# Minibinder substitutions against a STAS domain-containing protein

Target, a STAS domain-containing protein from Pseudomonadota (possibly one domain of it): MNGKNAQMFEIQLGPSGEVVMAGRLDATQCDGALRFLEAVAAPRVIDLARLEYIASSGLRVFLLTQKRVRGSGAGLRLINVPPQIHDIFRYAGFDRIIDMSRAAG

Starting binder, 94 residues: MTREEFRRRLAEQAREYSRQGFRLFAPDYSPEERAERLRKAAEVAAEVVELSDSLAVAEFYFRQMLVFLLDGDDEMVEIVLGDLRRARDERRRQ

Predicted complex (target, then binder):
């Protein structure tokens, strides 16, 4: 951790309309993340470049959002997925459900 | 493969994946809680076998549930089971 905000979870819209997540998505942050994603009209892309940690319970945010987006005929894409986060997604088989690309090495 | 062998193979996979999950997430479960979560995972694996036509289908849905099983998130387990039940119903209409 390089500063006090490095451990705090943040979620916001980026300049191109992508959703940007940063910090630590732990169990206490999941409901807020879900509410933010539900308020976005058409979440298509989530940038995970600055996501430092995801708790096992945090995976529900991605699965529930993917299910909702697929219900409208679209698909969620995760970009800039850090290696340690990608390993967690792969363990749960989410890389077979959600389109994702790893962070450039 | 018979239903019995199918059930056995998925239960074995469930135990192996559960051990990996405890290592990856390092949950603060006592040995007794870990044993209970593993037992519950085996019970869900048996239900997944009953709902699935193949090991591939069973594995696809069970892996989605497993993280939630380890976390005790019964709501998410039921959501994924619902997906599997709908997939079974669609296959049976064909």
């Amino acid at each position: 951790m390089n500063g006090k905000n490095a451990q705090m979870f943040e979620i916001q819209l980026g300049p191109s309309g992508e959703v940007v997540m940063a910090g630590r998505l732990d169990a206490t942050q999941c409901d807020g993340a879900l509410r933010f994603l539900e308020a976005v009209a058409a979440p298509r892309v989530i940038d995970l470049a600055r996501l430092e940690y995801i708790a096992s319970s945090g995976l529900r945010v991605f699965l529930l959002t993917q299910k909702r987006v697929r219900g409208s005929g679209a698909g969620l894409r995760l970009i800039n997925v850090p290696p340690q986060i990608h390993d967690i997604f792969r363990y749960a088989g989410f890389d077979r459900i959600i389109d994702m690309s790893r962070a450039a090495g | 493969m018979t239903r019995e062998e199918f059930r056995r193979r998925l239960a074995e996979q469930a135990r192996e994946y559960s051990r990996q999950g405890f290592r990856l997430f390092a949950p603060d479960y006592s040995p007794e809680e870990r044993a209970e979560r593993l037992r519950k995972a085996a019970e869900v694996a048996a239900e997944v076998v009953e709902l699935s036509d193949s090991l591939a289908v069973a594995e696809f849905y069970f892996r989605q549930m497993l993280v939630f099983l380890l976390d005790g998130d019964d709501e998410m387990v039921e959501i994924v089971l619902g997906d599997l039940r709908r997939a079974r119903d669609e296959r049976r209409r064909q």

The site is mostly helical and spans two stretches of the target, Ser56 to Lys67 and Gln84 to Ile97. It mixes hydrophobic side chains such as Leu59, Leu63, Tyr91, Phe94 and Ile97 with charged ones such as Arg60, Lys67 and Asp87. The binder faces it with helices 1, 3 and 4.

All structures, and all verdicts on whether binding rises, falls or holds, are computed rather than measured. Each candidate is built on the running best, and its substitutions carry forward only if it takes that place.

## 1. S18T, R63Q, D71K and I79N

Binding is examined for the S18T, R63Q, D71K and I79N candidate, and the prediction is a large loss relative to the starting design. No reliable pose emerges. Originally, binder Arg63 hydrogen-bonds to the backbone of target Arg90 and Tyr91, Asp71 hydrogen-bonds to target Ser56, Ile79 rests against target Lys67, and Ser18 only grazes target Tyr91. A shorter residue at 63 or a reversed charge at 71 could break those bonds, but the effects cannot be separated.

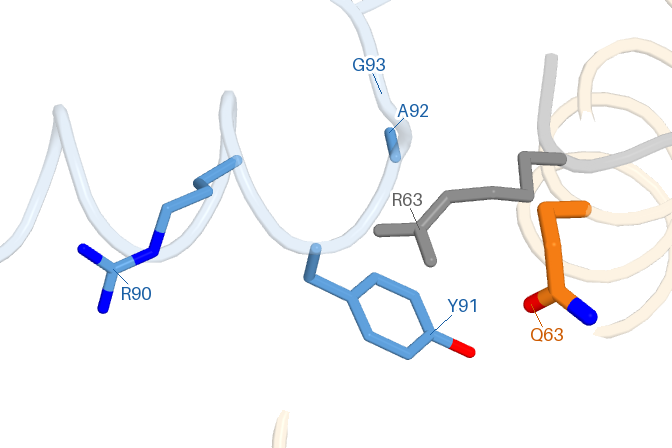
R63Q, overlaid on the earlier pose, near target Arg90, Tyr91, Ala92 and Gly93, with the old side chain gray, the new one orange and the target blue. The close-ups each come from a single predicted structure, whose polar contacts are dashed; the text follows the consensus of the predictions, so the two can differ.

## 2. L66K, V67E, F68Q and D73K

With L66K, V67E, F68Q and D73K, predicted binding suffers badly, and the binder cannot be placed with confidence. Binder Val67 and Phe68 normally cover a hydrophobic patch that includes target Leu59, Leu63, Ala92 and Phe94, where polar replacements would probably be costly to bury. D73K also puts a positive charge where a salt bridge to target Arg60 used to be, while L66K adds one beside target Tyr91.

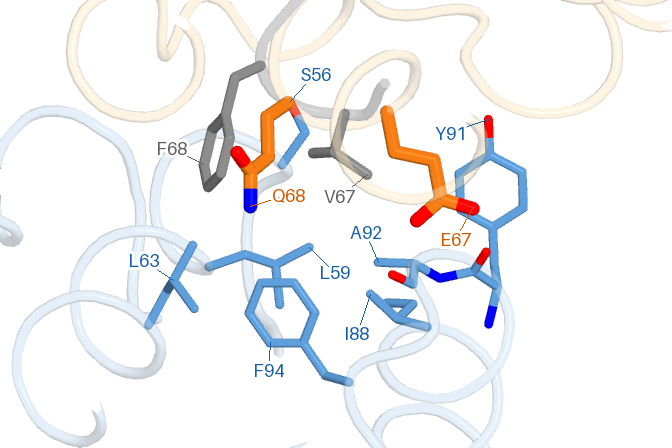
F68Q and V67E, overlaid on the earlier pose, with target Leu59, Leu63, Tyr91 and Phe94.

## 3. F60L

For F60L, predicted binding moves in neither direction, and the starting design remains the running best. Binder Phe60 lies against target Ile97, and leucine keeps that contact while adding target Gly93 and Arg96. Nearby, binder Arg63 gains target Ala92, but binder Phe68 loses target Phe94. An aromatic ring appears unnecessary at position 60.

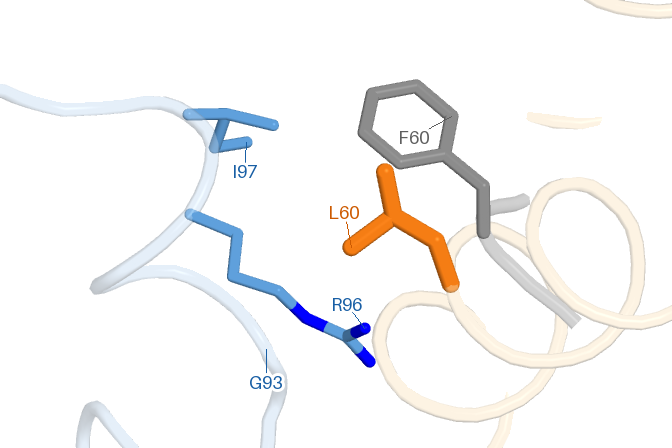
F60L beside target Gly93, Arg96 and Ile97.

## 4. Y17L, L24R, Y29L and E59V

The Y17L, L24R, Y29L and E59V candidate gives a predicted gain in binding and becomes the running best. Binder position 24 trades packing on target Tyr91 for a salt bridge with target Asp87. Leu17 keeps the backbone hydrogen bond to target Tyr91, and positions 29 and 59 have no lasting target contact before or after.

Elsewhere, binder Asp71 gains a hydrogen bond to target Ser57, while binder Gln20 and Phe25 lose contact with target Tyr91 and Ser56, respectively. The new charge pair may help, but no substitution can be credited alone.

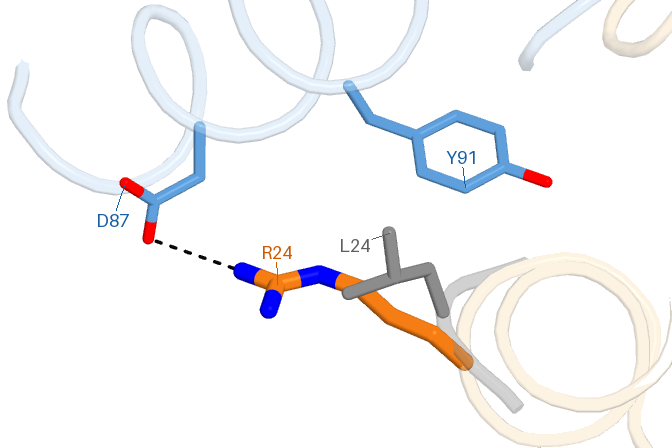
L24R with target Asp87 and Tyr91.

## 5. V80E

With V80E, predicted binding suffers. Binder Val80 hardly reaches target Leu63, whereas glutamate presses against it. Binder Val67 and Leu70 gain some packing, but the salt bridge from binder Asp73 to target Arg60 disappears. That loss, or the cost of holding a carboxylate against leucine, may outweigh the added contact.

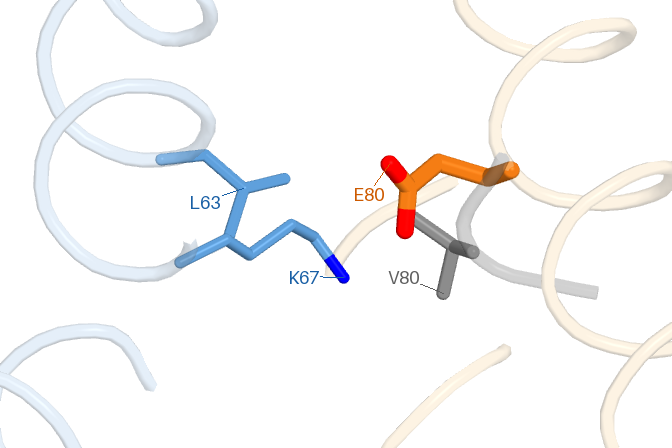
V80E near target Leu63 and Lys67.

## 6. R63V and F68E

R63V with F68E sends predicted binding sharply downward, leaving no dependable pose. Valine has no side-chain donor to replace the hydrogen bonds from binder Arg63 to the target backbone at Arg90 and Tyr91. Glutamate puts a charge where binder Phe68 lies on target Leu59 and Leu63. Either could account for the loss.

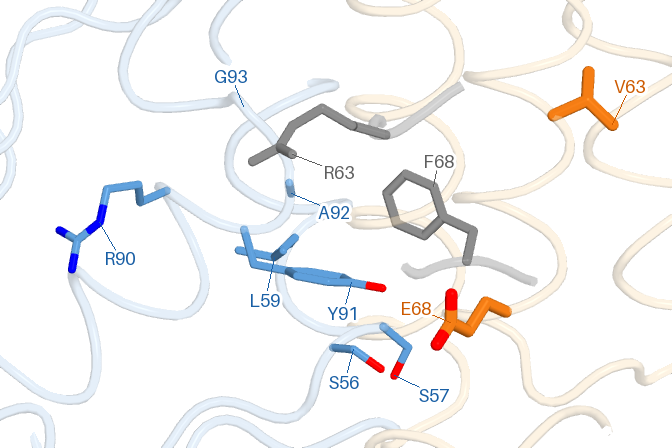
F68E and R63V, overlaid on the earlier pose, with target Ser56, Leu59, Arg90 and Tyr91.

## 7. F25M, F60M, V67A and I79V

For the F25M, F60M, V67A and I79V candidate, computed binding shows a loss relative to the running best. Binder Met25 keeps target Tyr91 but exchanges target Ile88 for Ser56. Met60 only skims target Ile97, and Ala67 gives up valine's close fit against target Ser56, Leu59, Tyr91 and Ala92. Position 79 makes marginal contact either way. Thinner hydrophobic packing is a likely explanation.

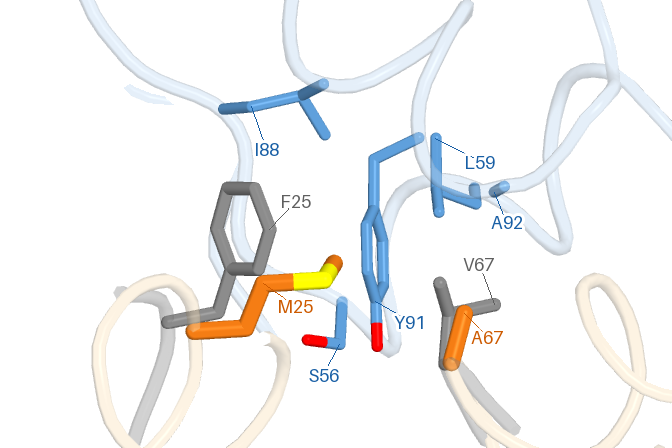
V67A and F25M with target Ser56, Leu59, Ile88, Tyr91 and Ala92.

## 8. L66I

With L66I, predicted binding improves, making this the running best. Binder Leu66 scarcely meets target Tyr91, but isoleucine packs against it. Binder Leu17 now also packs on that tyrosine, and binder Phe25 and Phe60 pick up target Ser56 and Arg96, respectively. Binder Val67 loses target Ala92, and binder Asp71 its bond to target Ser57.

Leucine and isoleucine are isomers, so the benefit probably comes from shape. Branching nearer the backbone seems to put carbon where the tyrosine can meet it.

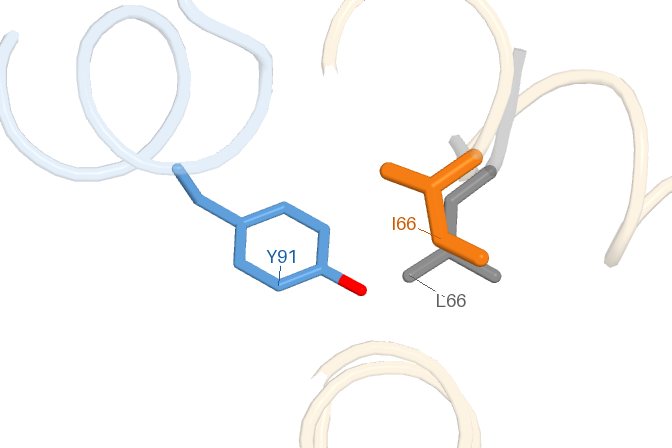
L66I beside target Tyr91.

## 9. I66Q and F68W

Under I66Q and F68W, the predicted direction of binding is steeply downward. Binder Gln66 still touches target Tyr91 and adds a hydrogen bond to its backbone, and Trp68 meets the same target residues as phenylalanine. Helix 1 fares worse: binder Leu17 loses its packing and Gly21 its backbone hydrogen bond, both with target Tyr91, while Phe25 leaves target Ser56. The polar glutamine or the bulkier ring may unseat that helix.

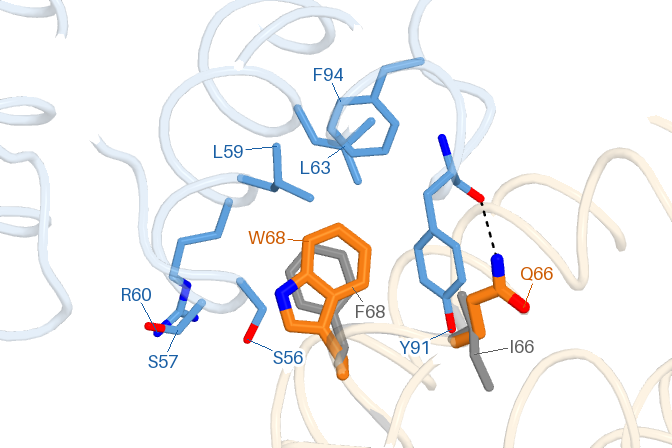
F68W and I66Q with target Leu59, Arg60, Leu63, Tyr91 and Phe94.

## 10. R63M and E75D

The R63M and E75D candidate is predicted to bind less well than the running best. Binder Met63 lies on target Ala92 and Gly93 but cannot make arginine's hydrogen bond to the backbone of target Tyr91. Binder Asp75 loses glutamate's salt bridge to target Arg60, presumably because it is a carbon shorter. Both substitutions remove a polar link, and their separate costs are unknown.

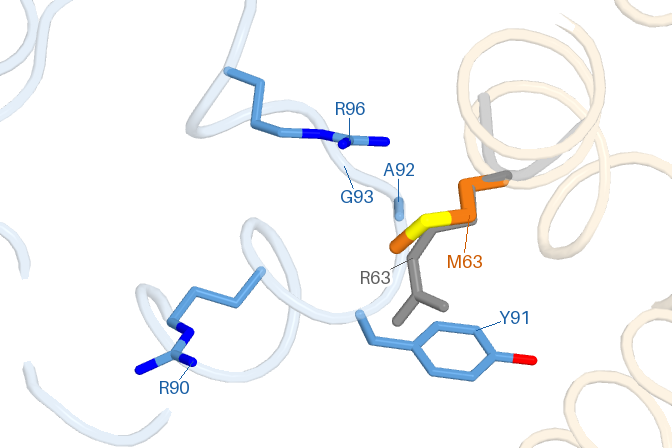
R63M near target Arg90, Tyr91, Ala92, Gly93 and Arg96.

## 11. F68L and D73Y

With F68L and D73Y, predicted binding suffers heavily, and no convincing pose is found. Leucine is hydrophobic but may be too small to span target Leu59, Arg60, Leu63 and Phe94 as binder Phe68 does. Tyrosine at binder position 73 also lacks the charge that pairs with target Arg60, so the loss cannot be pinned on the missing phenylalanine.

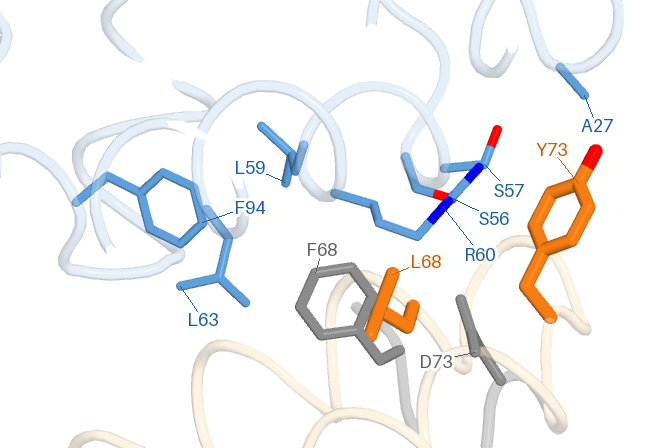
F68L and D73Y with target Leu59, Arg60, Leu63 and Phe94.

## 12. L17A

L17A takes predicted binding a long way down. Alanine keeps the backbone hydrogen bond to target Tyr91 but loses leucine's packing on it. Binder Gly21 loses its own bond to that tyrosine, and binder Phe25 and Gln64 part from target Ser56 and Ile97, respectively. New contacts from binder Phe60, Arg63 and Val67 do not compensate. This single substitution suggests that position 17 needs bulk to keep helix 1 seated.

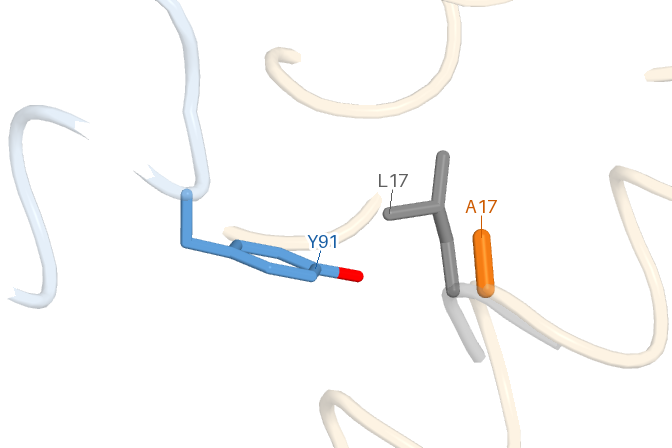
L17A beside target Tyr91.

## 13. Q64M

For Q64M, the computed result is a loss of binding relative to the running best. Binder Gln64 and its methionine replacement both rest on target Ile97, so the contacts do not explain the drop. Greater hydrophobicity alone does not appear to be enough here.

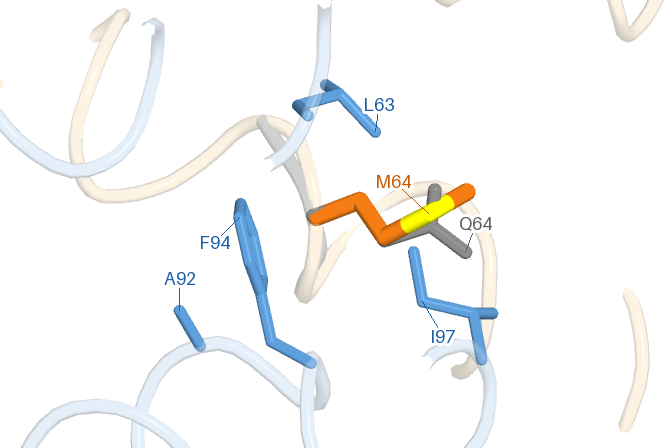
Q64M with target Leu63, Ala92, Phe94 and Ile97.

## 14. F60W, R63T, I66V and M76F

When F60W, R63T, I66V and M76F are combined, predicted binding suffers greatly and the pose is unresolved. Larger or stiffer rings replace binder Phe60, against target Arg96 and Ile97, and binder Met76, against target Arg60, Leu63 and Leu64. Threonine is probably too short for the bond that binder Arg63 makes to target Tyr91, and valine trims position 66 beside the same residue. Crowding and lost hydrogen bonding are both plausible causes.

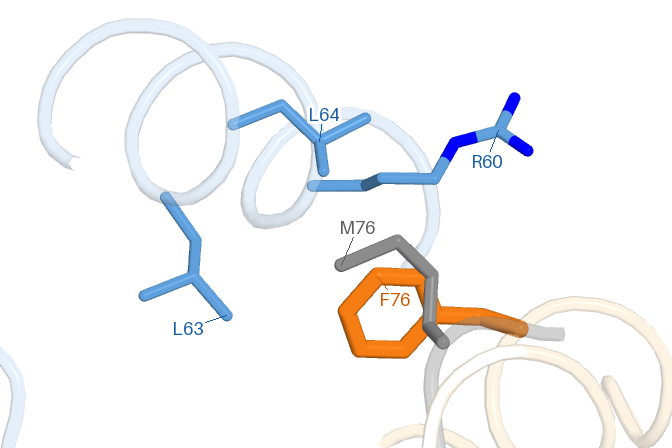
M76F with target Arg60, Leu63 and Leu64.

## 15. F60Y, Q64H, D73N and D83M

For F60Y, Q64H, D73N and D83M, the predicted trend in binding is strongly downward, with no trustworthy pose. Binder Asp73 and Asp83 lose the charges that pair with target Arg60 and Lys67, respectively. Tyr60 and His64 bring polar rings to the binder face that covers target Ile97. The missing salt bridges may matter, though neither is tested alone.

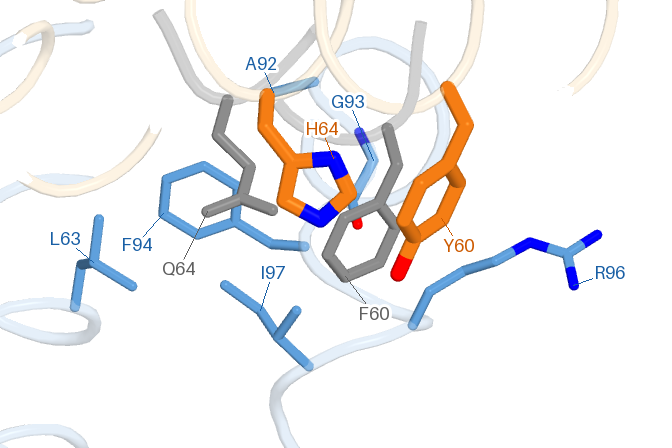
Q64H and F60Y with target Leu63, Phe94, Arg96 and Ile97.

## 16. I66V

The I66V candidate shows predicted parity in binding with the running best, so isoleucine stays. Valine still packs on target Tyr91. Binder Leu17 loses its packing there, while binder Arg63 settles against target Tyr91, Ala92 and Gly93. Valine shares isoleucine's branching near the backbone, which supports the shape argument for position 66. It also makes I66V an unlikely sole cause of the loss in candidate 14.

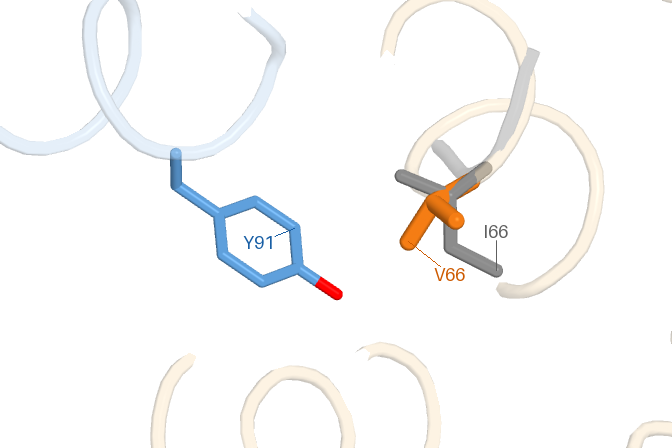
I66V beside target Tyr91.

## 17. Q64E, I66V, V67A and D73E

With Q64E, I66V, V67A and D73E, predicted binding suffers severely, and the binder finds no well-defined position. Since I66V is tolerated alone, suspicion falls on the others. Binder Glu64 brings a charge next to target Ile97, Ala67 shrinks the side chain covering target Ser56, Leu59 and Tyr91, and Glu73 lengthens the one paired with target Arg60.

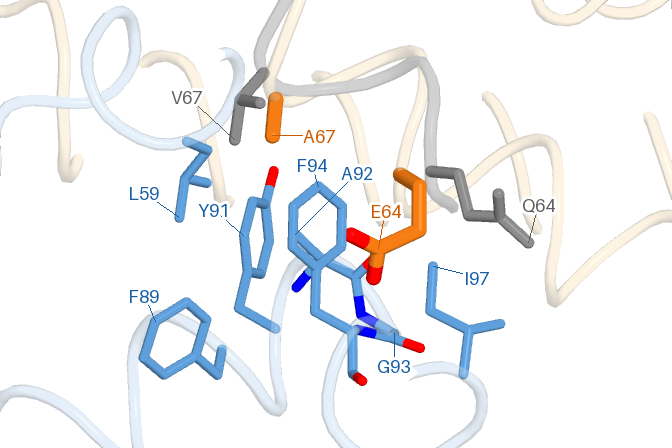
Q64E and V67A, overlaid on the earlier pose, with target Leu59, Tyr91, Phe94 and Ile97.

## 18. S18L and Q64L

S18L with Q64L moves predicted binding upward, and this candidate becomes the running best. Binder Leu64 keeps glutamine's contact with target Ile97 and also reaches target Phe94, while binder Arg63 gains target Ala92 and Gly93. Given the drop with methionine, leucine's branched shape may be what suits this hydrophobic spot. Position 18 has no lasting target contact as serine or leucine, but it could act within the binder, so the credit remains shared.

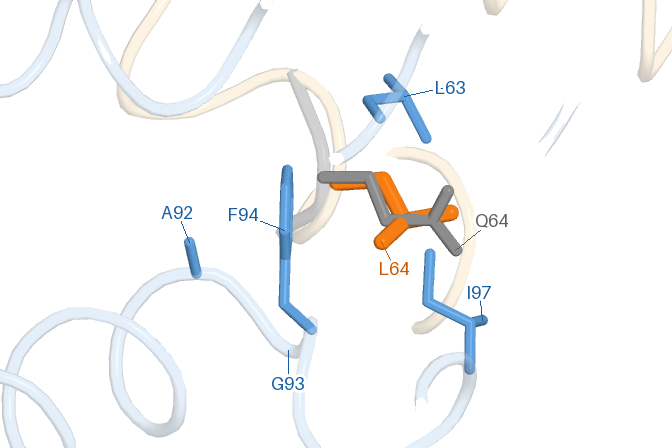
Q64L with target Leu63, Ala92, Gly93, Phe94 and Ile97.

## 19. E47R

For E47R, the prediction is a loss of binding relative to the running best. Binder position 47, in helix 2, has no persistent target contact with either side chain, yet the pose shifts. Binder Arg24 regains a salt bridge to target Asp87 but also approaches the like-charged target Arg90, and binder Phe60 gains target Gly93. Binder Gly21, Phe25 and Leu64 lose their contacts with target Tyr91, Ser56 and Ile97, respectively. The contacts do not reveal how the charge reversal causes this shift.

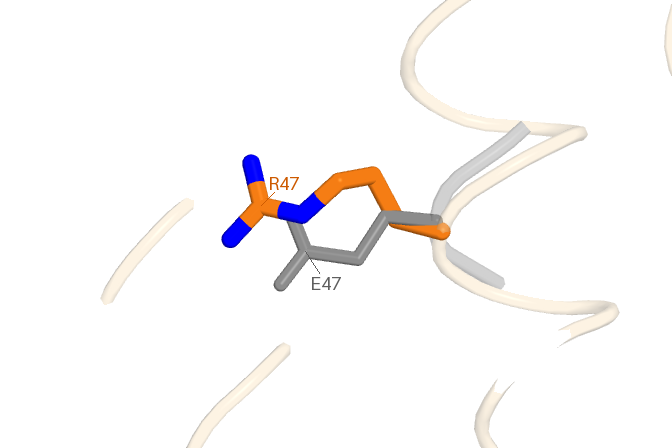
E47R, with the old binder overlaid on the new pose and no target residue close enough to draw.

## The final design

Candidate 18 is the best overall, carrying Y17L, S18L, L24R, Y29L, E59V, Q64L and L66I. Its modelled interface is confident, and its predicted binding is far better than that of the start.

Final sequence: MTREEFRRRLAEQARELLRQGFRRFAPDLSPEERAERLRKAAEVAAEVVELSDSLAVAVFYFRLMIVFLLDGDDEMVEIVLGDLRRARDERRRQ

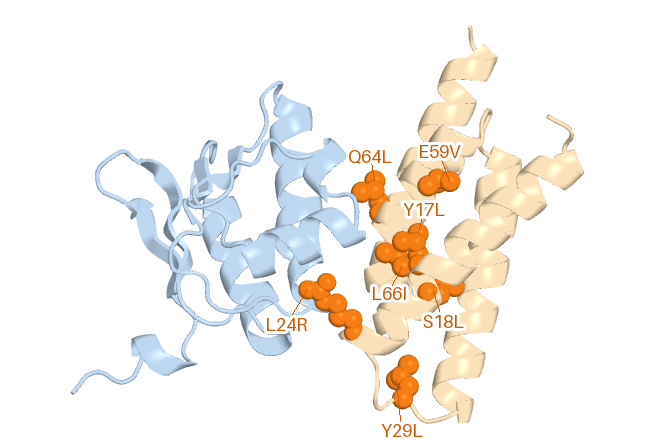
The final complex, with the target pale blue, the binder pale orange and side chains that differ from the start as orange spheres.

## What the target wants from a binder

The predictions favor close hydrophobic packing around target Tyr91: a substantial side chain such as leucine at binder position 17, isoleucine or valine at 66, and retention of Phe25 and Val67. Backbone hydrogen bonds from binder Leu17 and Gly21 complete this cluster, along with the bond from binder Arg63 to the tyrosine's backbone.

Beside it, they favor phenylalanine or leucine at binder position 60 and leucine at 64, covering target Ile97 and Phe94. Binder Phe68 and Met76 cover the surface around target Leu63. Every candidate that replaces Arg63 or Phe68 fares worse, though always with other substitutions present.

At the rim, the favored design keeps acidic side chains: binder Asp73 and Glu75 for target Arg60, Asp83 for target Lys67, and Asp71 for target Ser56 and Ser57. The bridge from binder Arg24 to target Asp87 is absent from the final model and seems less central.

The predictions argue against alanine at binder position 17, methionine at 64, glutamate at 80 and arginine at 47. More tentatively, they disfavor shrinking Val67, placing polar groups on the hydrophobic patch and removing the rim's negative charges.